Designing a nanobody against Wag31

Wag31 is a protein that helps organize cell wall synthesis at the poles of actinobacterial cells. The version used here came from Microbacteriaceae and may represent a single domain.

Target sequence: MRSDDVLKEQFRQTKYSIGYDQQEVDSFLDRVVDTLRSYEAGDNPENLLTAKNVQTVQFASTRYREGYDPQEVDHLLDRLTVAFEALERDN

Starting nanobody: EVQLVESGGGLVQPGRSLTLSCAASGFTVSTSITGWYRQAPGKQRELVAAIGGRLIFYIDSVRGRFTISRDNAKNSIYLQMNSLRPEDTALYYCARLRYGDGYSDEDNYWGQGTQVTVSS

Modelled complex:
């Protein structure tokens, strides 16, 4: 999974059902993109997000205000966890 | 087939504690949103707390008093209820929530419920 793939992701919005806080998700994905860009540039960087960080990240929940669909966010983050595990193994 | 089996309800005095348990089968609690609803006599069923892979939710009236948790190895969720009040008296249901605004609470998978009564 490349940084550009993450930038193109869009999530169904929630309002009345439980969702993830949009700002927290967006901020976390910005950090994901930065980490992916570091690997793509061939850098040997420090202080990157890890697969464990992606696997275990928590978000504030929403109800009766705009949020992101948790299933769609979790599906992306599960794919990113696998991708980060592979990157960590190869570097 | 999805099943949810609640236990742990009872009669307790105000200020006391109870722990509710919900054993789930037919789905994985670690990858789903599951939670506790309650229904007081004459009232609609209301969501109390929920837990998903990356979230925990509480309604304001229970925040700081109730704690939802899960045990992925046992495929179970729990509700620790501290500082119980008479207003917490209700039939408590475990549920697997359906996602998105196209679903309503009627679309959840429901347990049978366990009664919690808080009275002097």
């Amino acid at each position: 999974m490349r940084s550009d793939d993450v930038l193109k992701e869009q999530f169904r919005q929630t309002k009345y059902s439980i969702g993830y806080d949009q700002q927290e998700v967006d901020s976390f994905l910005d950090r994901v993109v930065d980490t992916l860009r570091s690997y793509e540039a061939g850098d040997n960087p420090e202080n990157l997000l890890t697969a464990k960080n992606v696997q275990t990240v928590q978000f504030a929940s929403t109800r009766y205000r705009e949020g992101y669909d948790p299933q769609e966010v979790d599906h992306l983050l599960d794919r990113l966890t696998v991708a980060f595990e592979a990157l960590e193994r190869d570097n | 087939e999805v099943q949810l089996v609640e236990s742990g309800g009872g009669l307790v005095q105000p200020g006391r504690s109870l722990t509710l348990s919900c054993a789930a089968s037919g789905f994985t609690v670690s990858t789903s949103i599951t939670g506790w609803y309650r229904q007081a006599p004459g009232k609609q069923r209301e969501l109390v707390a929920a837990i998903g892979g990356r979230l925990i939710f509480y309604i304001d009236s229970v925040r700081g008093r109730f704690t939802i948790s899960r045990d992925n190895a046992k495929n179970s969720i729990y509700l620790q209820m501290n500082s119980l009040r008479p207003e917490d008296t209700a039939l408590y249901y475990c549920a697997r929530l359906r996602y998105g605004d196209g679903y309503s609470d009627e679309d959840n998978y429901w347990g049978q419920g366990t009664q919690v009564t808080v009275s002097s």

The site on the target combined two loop regions, roughly Arg12 to Tyr20 and Val57 to Asp69, with helical residues including Val54, Gln55, Pro70, Asp74, Leu77 and Asp78. The 120-residue nanobody met it mainly through its CDR2 and CDR3 loops. Numbering runs sequentially along each chain and follows no antibody scheme.

None of these binders was made or tested, so every structure and binding effect is a prediction. At each step, a script applied one or more replacements to the working design, meaning the best binder so far.

Step 1. The first variant was Arg54→Glu + Ile56→Leu + Asp101→Gly. In CDR2, Arg54 had formed salt bridges with target Asp74 and Asp78, and Ile56 had grazed target Ser61. In CDR3, Asp101 had hydrogen-bonded to the target backbone from Lys15 to Ser17. Binding-wise, the variant was predicted to be severely impaired, and it was dropped. It could not be placed reliably on the target. A glutamate facing two aspartates was a plausible culprit, but the three effects could not be separated.

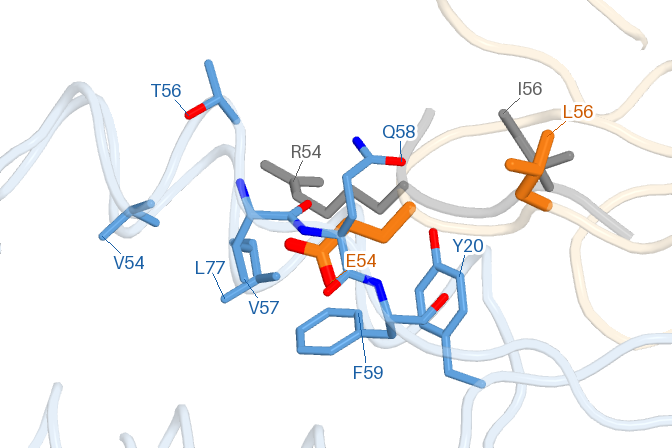
Arg54→Glu + Ile56→Leu laid onto the earlier pose near target Tyr20, Phe59 and Leu77, with old side chains gray, new ones orange and target residues blue. The close-ups each come from a single predicted structure, whose polar contacts are dashed; only those that persist from model to model count as bonds in the text.

Step 2. Gly52→Met added a long side chain at a CDR2 position that had no lasting contact with the target. The replacement was expected to lower affinity sharply and was discarded. No dependable pose emerged, so the cause was uncertain, though methionine may have lacked room among its neighbors.

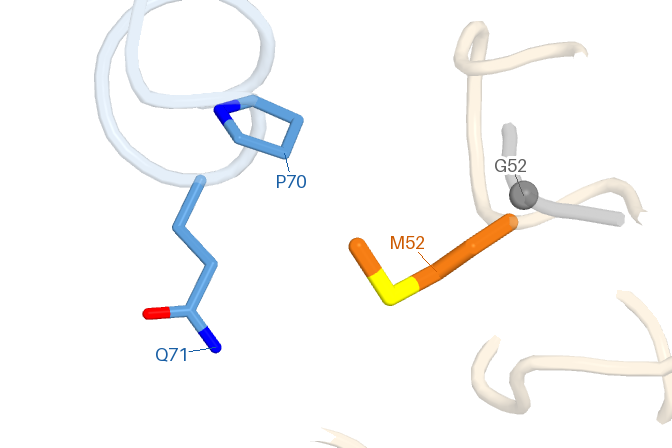
Gly52→Met, shown with target Pro70 and Gln71.

Step 3. Gly53→Lys changed the next CDR2 residue, whose backbone had hydrogen-bonded to target Gln58. When it was tried, binding rose, per the model, and Lys53 entered the working design. The lysine kept that bond, lay against target Asp74 and formed a salt bridge with Asp78, while binder Ile33 gained contact with target Ile18. An extra positive charge probably suited this acidic face of the helix.

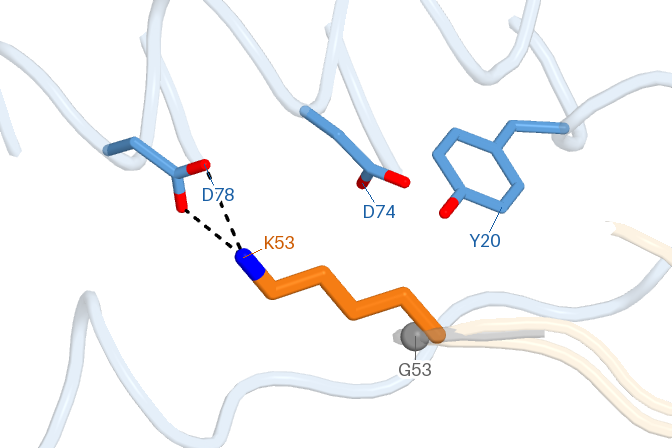
Gly53→Lys beside target Tyr20, Asp74 and Asp78.

Step 4. Next came Ile33→Val + Lys53→His + Arg54→Tyr. Ile33, in CDR1, had rested on target Ile18 and Pro70, while the two basic residues had engaged target Asp74 and Asp78. If the binder underwent these changes, the prediction ran, its complex would form far less readily, so they were rejected. The variant had no trustworthy pose. Losing positive charge opposite the aspartates was a reasonable explanation, although no single replacement could be blamed.

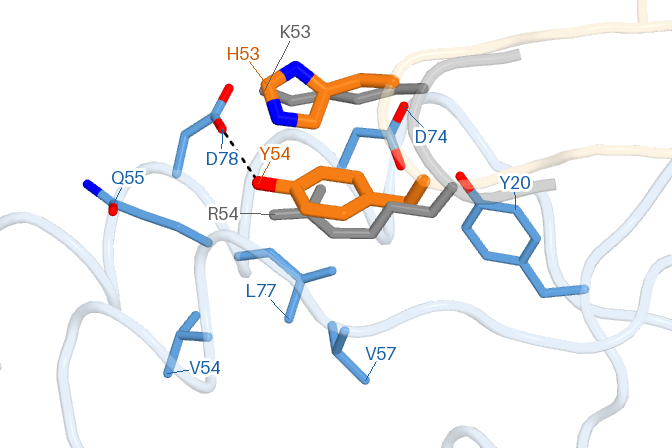
Lys53→His + Arg54→Tyr, with target Tyr20, Asp74, Leu77 and Asp78.

Step 5. Leu55→Phe enlarged a CDR2 side chain that had nestled against target Ile18, Tyr20 and Ser61. The computed call was that binding stayed about flat, and leucine was retained. Phenylalanine reached the same residues, but binder Ile33 lost its contacts and binder Arg54 lost its backbone hydrogen bond to target Tyr20. The ring seemed to fit, perhaps at the cost of nudging its surroundings.

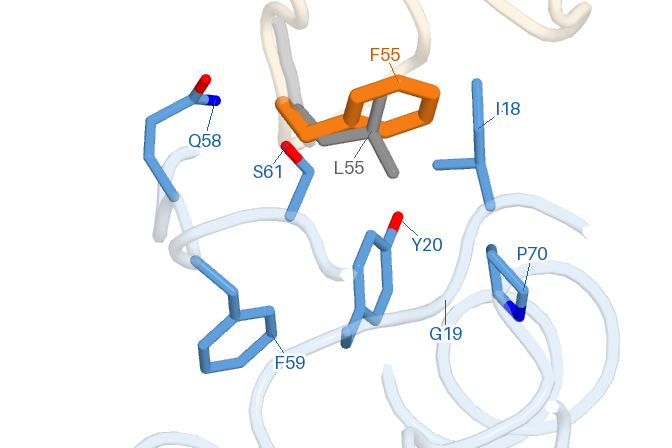
Leu55→Phe among target Ile18, Tyr20 and Ser61.

Step 6. Phe57→Tyr added a hydroxyl to a CDR2 ring that had only brushed target Ser61 and Arg63. With this replacement, the modelled binder appeared to bind about as tightly, and the working design stayed as it was. Tyrosine settled against target Ile18 and Ser61, but the closer contact brought no clear benefit. Either aromatic ring seemed acceptable here.

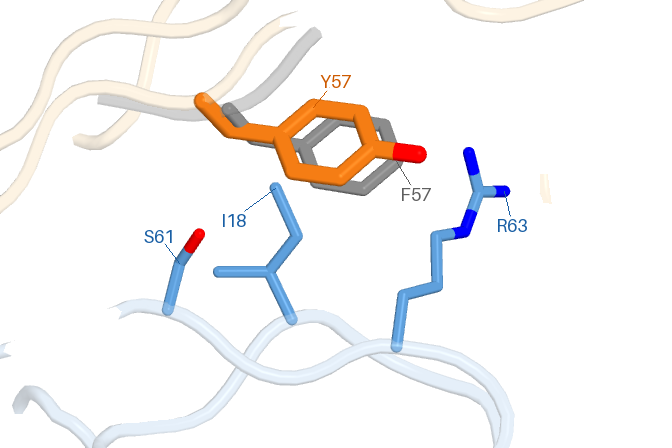
Phe57→Tyr next to target Ile18, Ser61 and Arg63.

Step 7. Asp101→His altered the CDR3 residue that had lain along target Thr14 to Tyr16, hydrogen-bonding to the backbone of Lys15, Tyr16 and Ser17 and to the Ser17 side chain. In binding terms, the variant was predicted to be impaired and was set aside. Histidine made only glancing contact with target Arg12 and Gln13. A compact carboxylate can accept hydrogen bonds from several backbone NH groups at once, which the ring probably could not imitate.

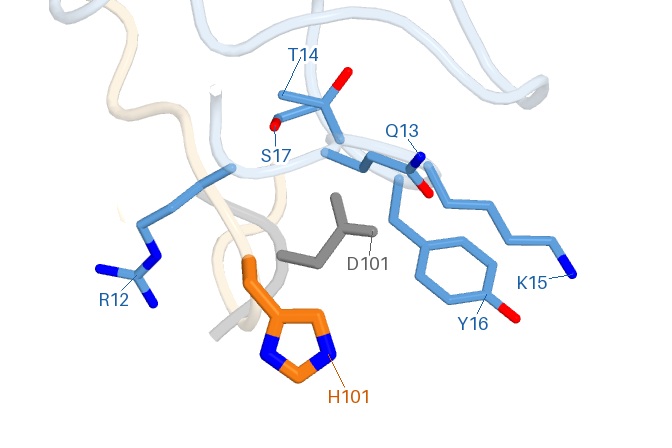
Asp101→His and the target stretch from Arg12 to Ser17.

Step 8. Ile56→Leu + Phe57→Leu + Asp101→Gln changed that aspartate along with two CDR2 residues, both of which had lightly touched target Ser61. The combination was expected to lower affinity and was not kept. Binder Leu56 grazed target Gln58, and binder Leu57 leaned on target Ser61. The glutamine merely brushed target Gln13, although binder Tyr103 and Ser104 found new contacts with target Ser17 and Tyr16, respectively. The lost aspartate hydrogen bonds were a likely cost, but the leucines may have contributed.

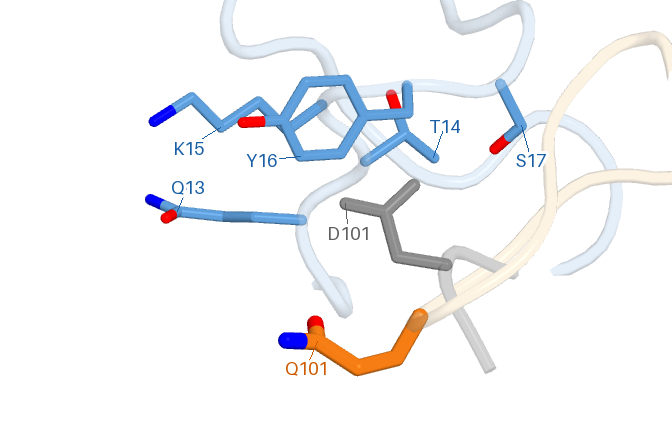
Asp101→Gln alongside target Gln13 to Ser17.

Step 9. Gly100→Gln gave a side chain to a CDR3 residue that had skimmed target Ser17. Once it was tried, modelled binding held roughly steady, so glycine stayed. The glutamine lay against target Arg12 and hydrogen-bonded to it. A bond between two flexible polar side chains may have barely repaid the cost of ordering them and displacing water.

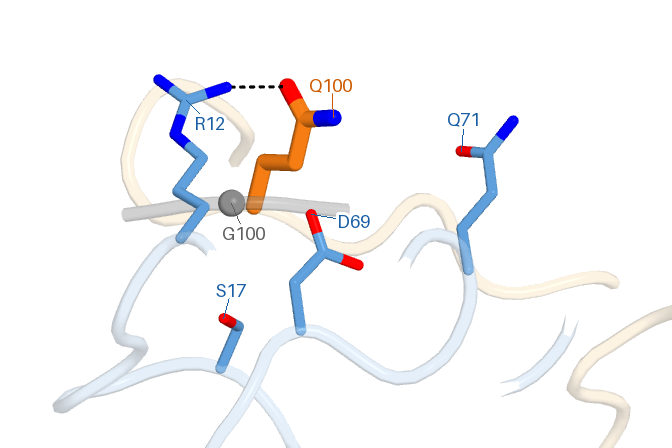
Gly100→Gln with target Arg12, Ser17, Asp69 and Gln71.

Step 10. Arg54→Gln changed the CDR2 arginine alone. Besides its salt bridges, it had pressed against target Tyr20, Val57, Phe59 and Leu77 and hydrogen-bonded to the backbone of target Val54 and Gln55. If the binder took this replacement, its complex was predicted to form much less readily, and arginine was retained. No reliable bound arrangement was found. Shorter and neutral, glutamine presumably supplied neither the reach nor the charge.

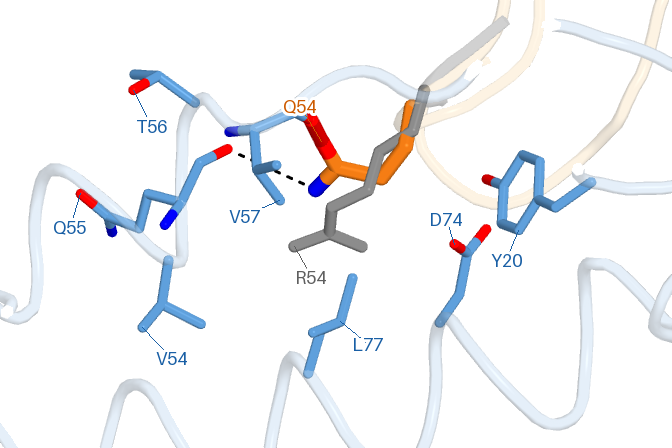
Arg54→Gln amid target Tyr20, Val54, Gln55, Asp74 and Leu77.

Step 11. Tyr99→Ser shrank a CDR3 residue that had rested against target Gln71. Here the computed call was that binding went up, and Ser99 joined Lys53 in the working design. Serine traded the old contact for a hydrogen bond to target Asp69. A small hydroxyl-bearing side chain may have matched this polar spot better than a bulky ring.

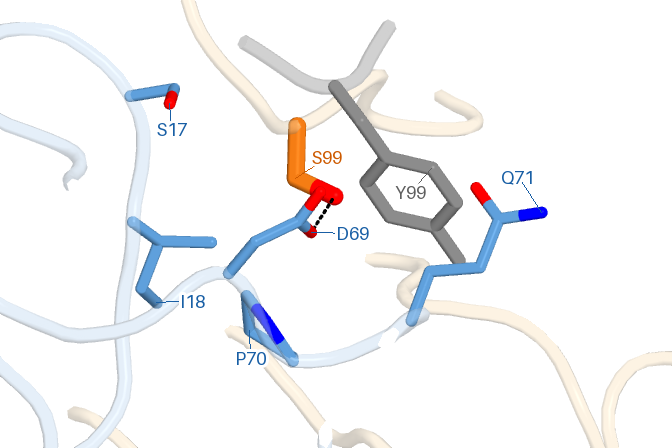
Tyr99→Ser near target Asp69, Pro70 and Gln71.

Step 12. Gly52→Met was applied to the updated working design, where the glycine still had no stable target contact. With methionine, the binder appeared in the prediction to bind far less tightly, and the variant was discarded. The side chain did reach target Ile18, Tyr20 and Pro70, and binder framework residue Leu47 gained contact with target Ile18. However, binder Ile33 left that isoleucine, and binder Lys53 lost its backbone bond to target Gln58. Since binder Leu55 already occupied part of the same surface, crowding was a possible cause.

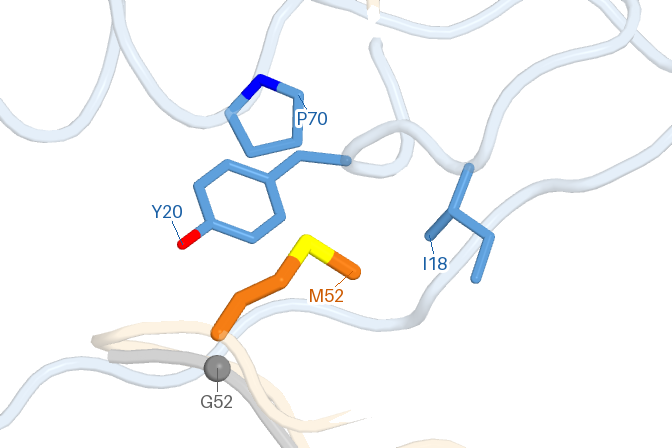
Gly52→Met facing target Ile18, Tyr20 and Pro70.

Step 13. Arg54→Tyr put an aromatic ring in place of the arginine that had bridged target Asp74 and Asp78. For binding, the variant was computed to be badly impaired, and it went no further. Tyrosine contacted target Gln55, Val57, Asp74 and Leu77 and hydrogen-bonded to Asp78. The position lost both salt bridges and its hold on target Tyr20, while binder Lys53 lost contacts with target Gln58 and Asp74. A neutral hydrogen bond was apparently a poor substitute for charge pairing.

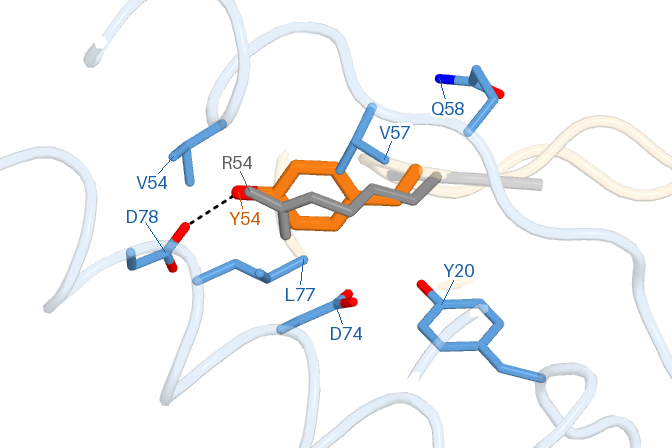
Arg54→Tyr with target Tyr20, Val57, Asp74, Leu77 and Asp78.

Step 14. Gly52→Met + Leu55→Gly + Phe57→Tyr changed three CDR2 positions. The glycine had made no steady contact, the leucine had sat on target Ile18, Tyr20 and Ser61, and the phenylalanine had grazed Ile18 and Ser61. Together the replacements were expected to raise affinity greatly, and all three were carried forward. Binder Met52 covered target Ile18, Tyr20 and Pro70, binder Gly55 made only faint contacts, and binder Tyr57 lay across target Ile18, Ser61 and Arg63. The backbone of binder Ile56 gained a hydrogen bond to target Ser61, although binder Asp105 lost its salt bridge to target Arg63. Methionine alone had been very costly and tyrosine alone neutral, so removing the leucine plausibly made room or let the loop bend differently. Leu55→Gly was never tried alone, and the credit belonged to the combination.

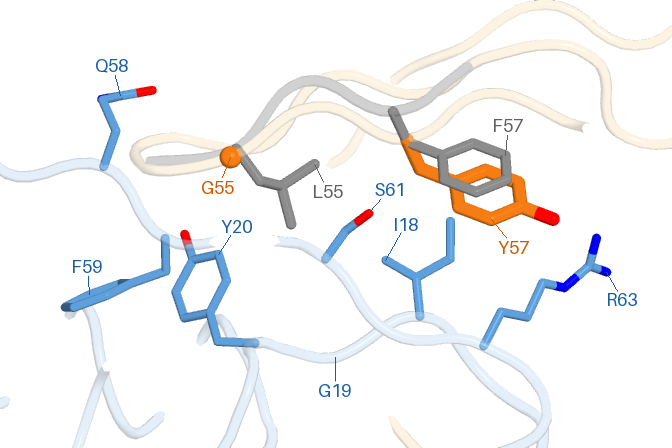
Leu55→Gly + Phe57→Tyr beside target Ile18, Tyr20, Ser61 and Arg63.

Step 15. Asp101→Ser shortened and neutralized the CDR3 side chain that had bonded to the target backbone from Lys15 to Ser17. When this was tried, binding dropped, per the model, and aspartate stayed. Serine held no lasting contact, and binder Ser99 lost the contact with target Gln71 that it had gained in the previous step. A lone hydroxyl probably could not sustain the carboxylate's network.

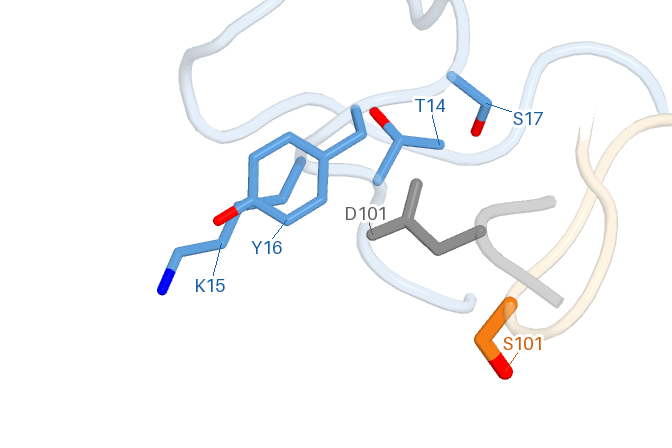
Asp101→Ser by target Thr14, Lys15, Tyr16 and Ser17.

Step 16. Lys53→Arg + Arg54→Tyr + Tyr57→Phe altered the pair facing target Asp74 and Asp78, plus the ring on target Ile18, Ser61 and Arg63. If the binder underwent all three, its complex was predicted to form less readily, so none was adopted. Binder Arg53 kept the salt bridge to target Asp78, and the phenylalanine kept the same partners. Binder Tyr54 preserved much of the arginine's packing and hydrogen-bonded to target Asp78, but formed no salt bridges. That loss was the likeliest cause, though this step did not isolate it.

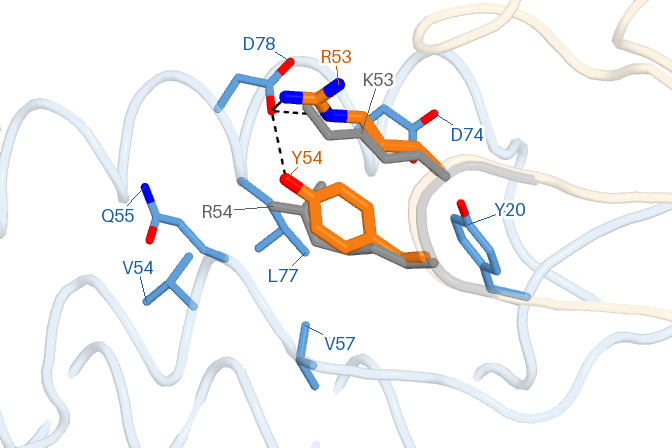
Lys53→Arg + Arg54→Tyr near target Tyr20, Asp74, Leu77 and Asp78.

The best design overall came from step 14 and was predicted to bind far better than the starting nanobody. It carried Gly52→Met + Gly53→Lys + Leu55→Gly + Phe57→Tyr + Tyr99→Ser.

Final sequence: EVQLVESGGGLVQPGRSLTLSCAASGFTVSTSITGWYRQAPGKQRELVAAIMKRGIYYIDSVRGRFTISRDNAKNSIYLQMNSLRPEDTALYYCARLRSGDGYSDEDNYWGQGTQVTVSS

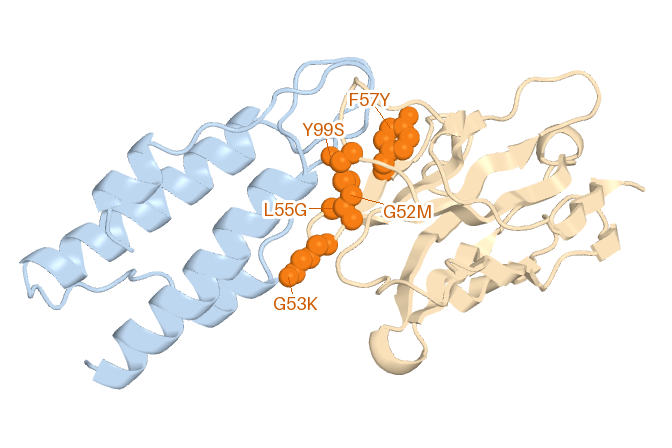
The whole final complex, with the target pale blue, the binder pale orange and side chains that differ from the start as orange spheres.

Against this target, the predictions favored keeping two binder anchors. Arg54 paired with target Asp74 and Asp78 while lying against the hydrophobic residues beside them, and Asp101 gripped the target backbone from Lys15 to Ser17. Every variant that replaced either one fared worse, even with another polar side chain.

Around those anchors, the predictions favored a lysine at binder position 53 for the acidic helix and a small hydrogen-bonding residue at 99 for target Asp69. The target surface around Ile18, Tyr20 and Pro70 was best served by methionine at binder position 52, together with glycine at 55 and an aromatic ring at 57. The things to avoid were removing or reversing an anchor's charge and adding bulk at binder position 52 while leucine still filled position 55.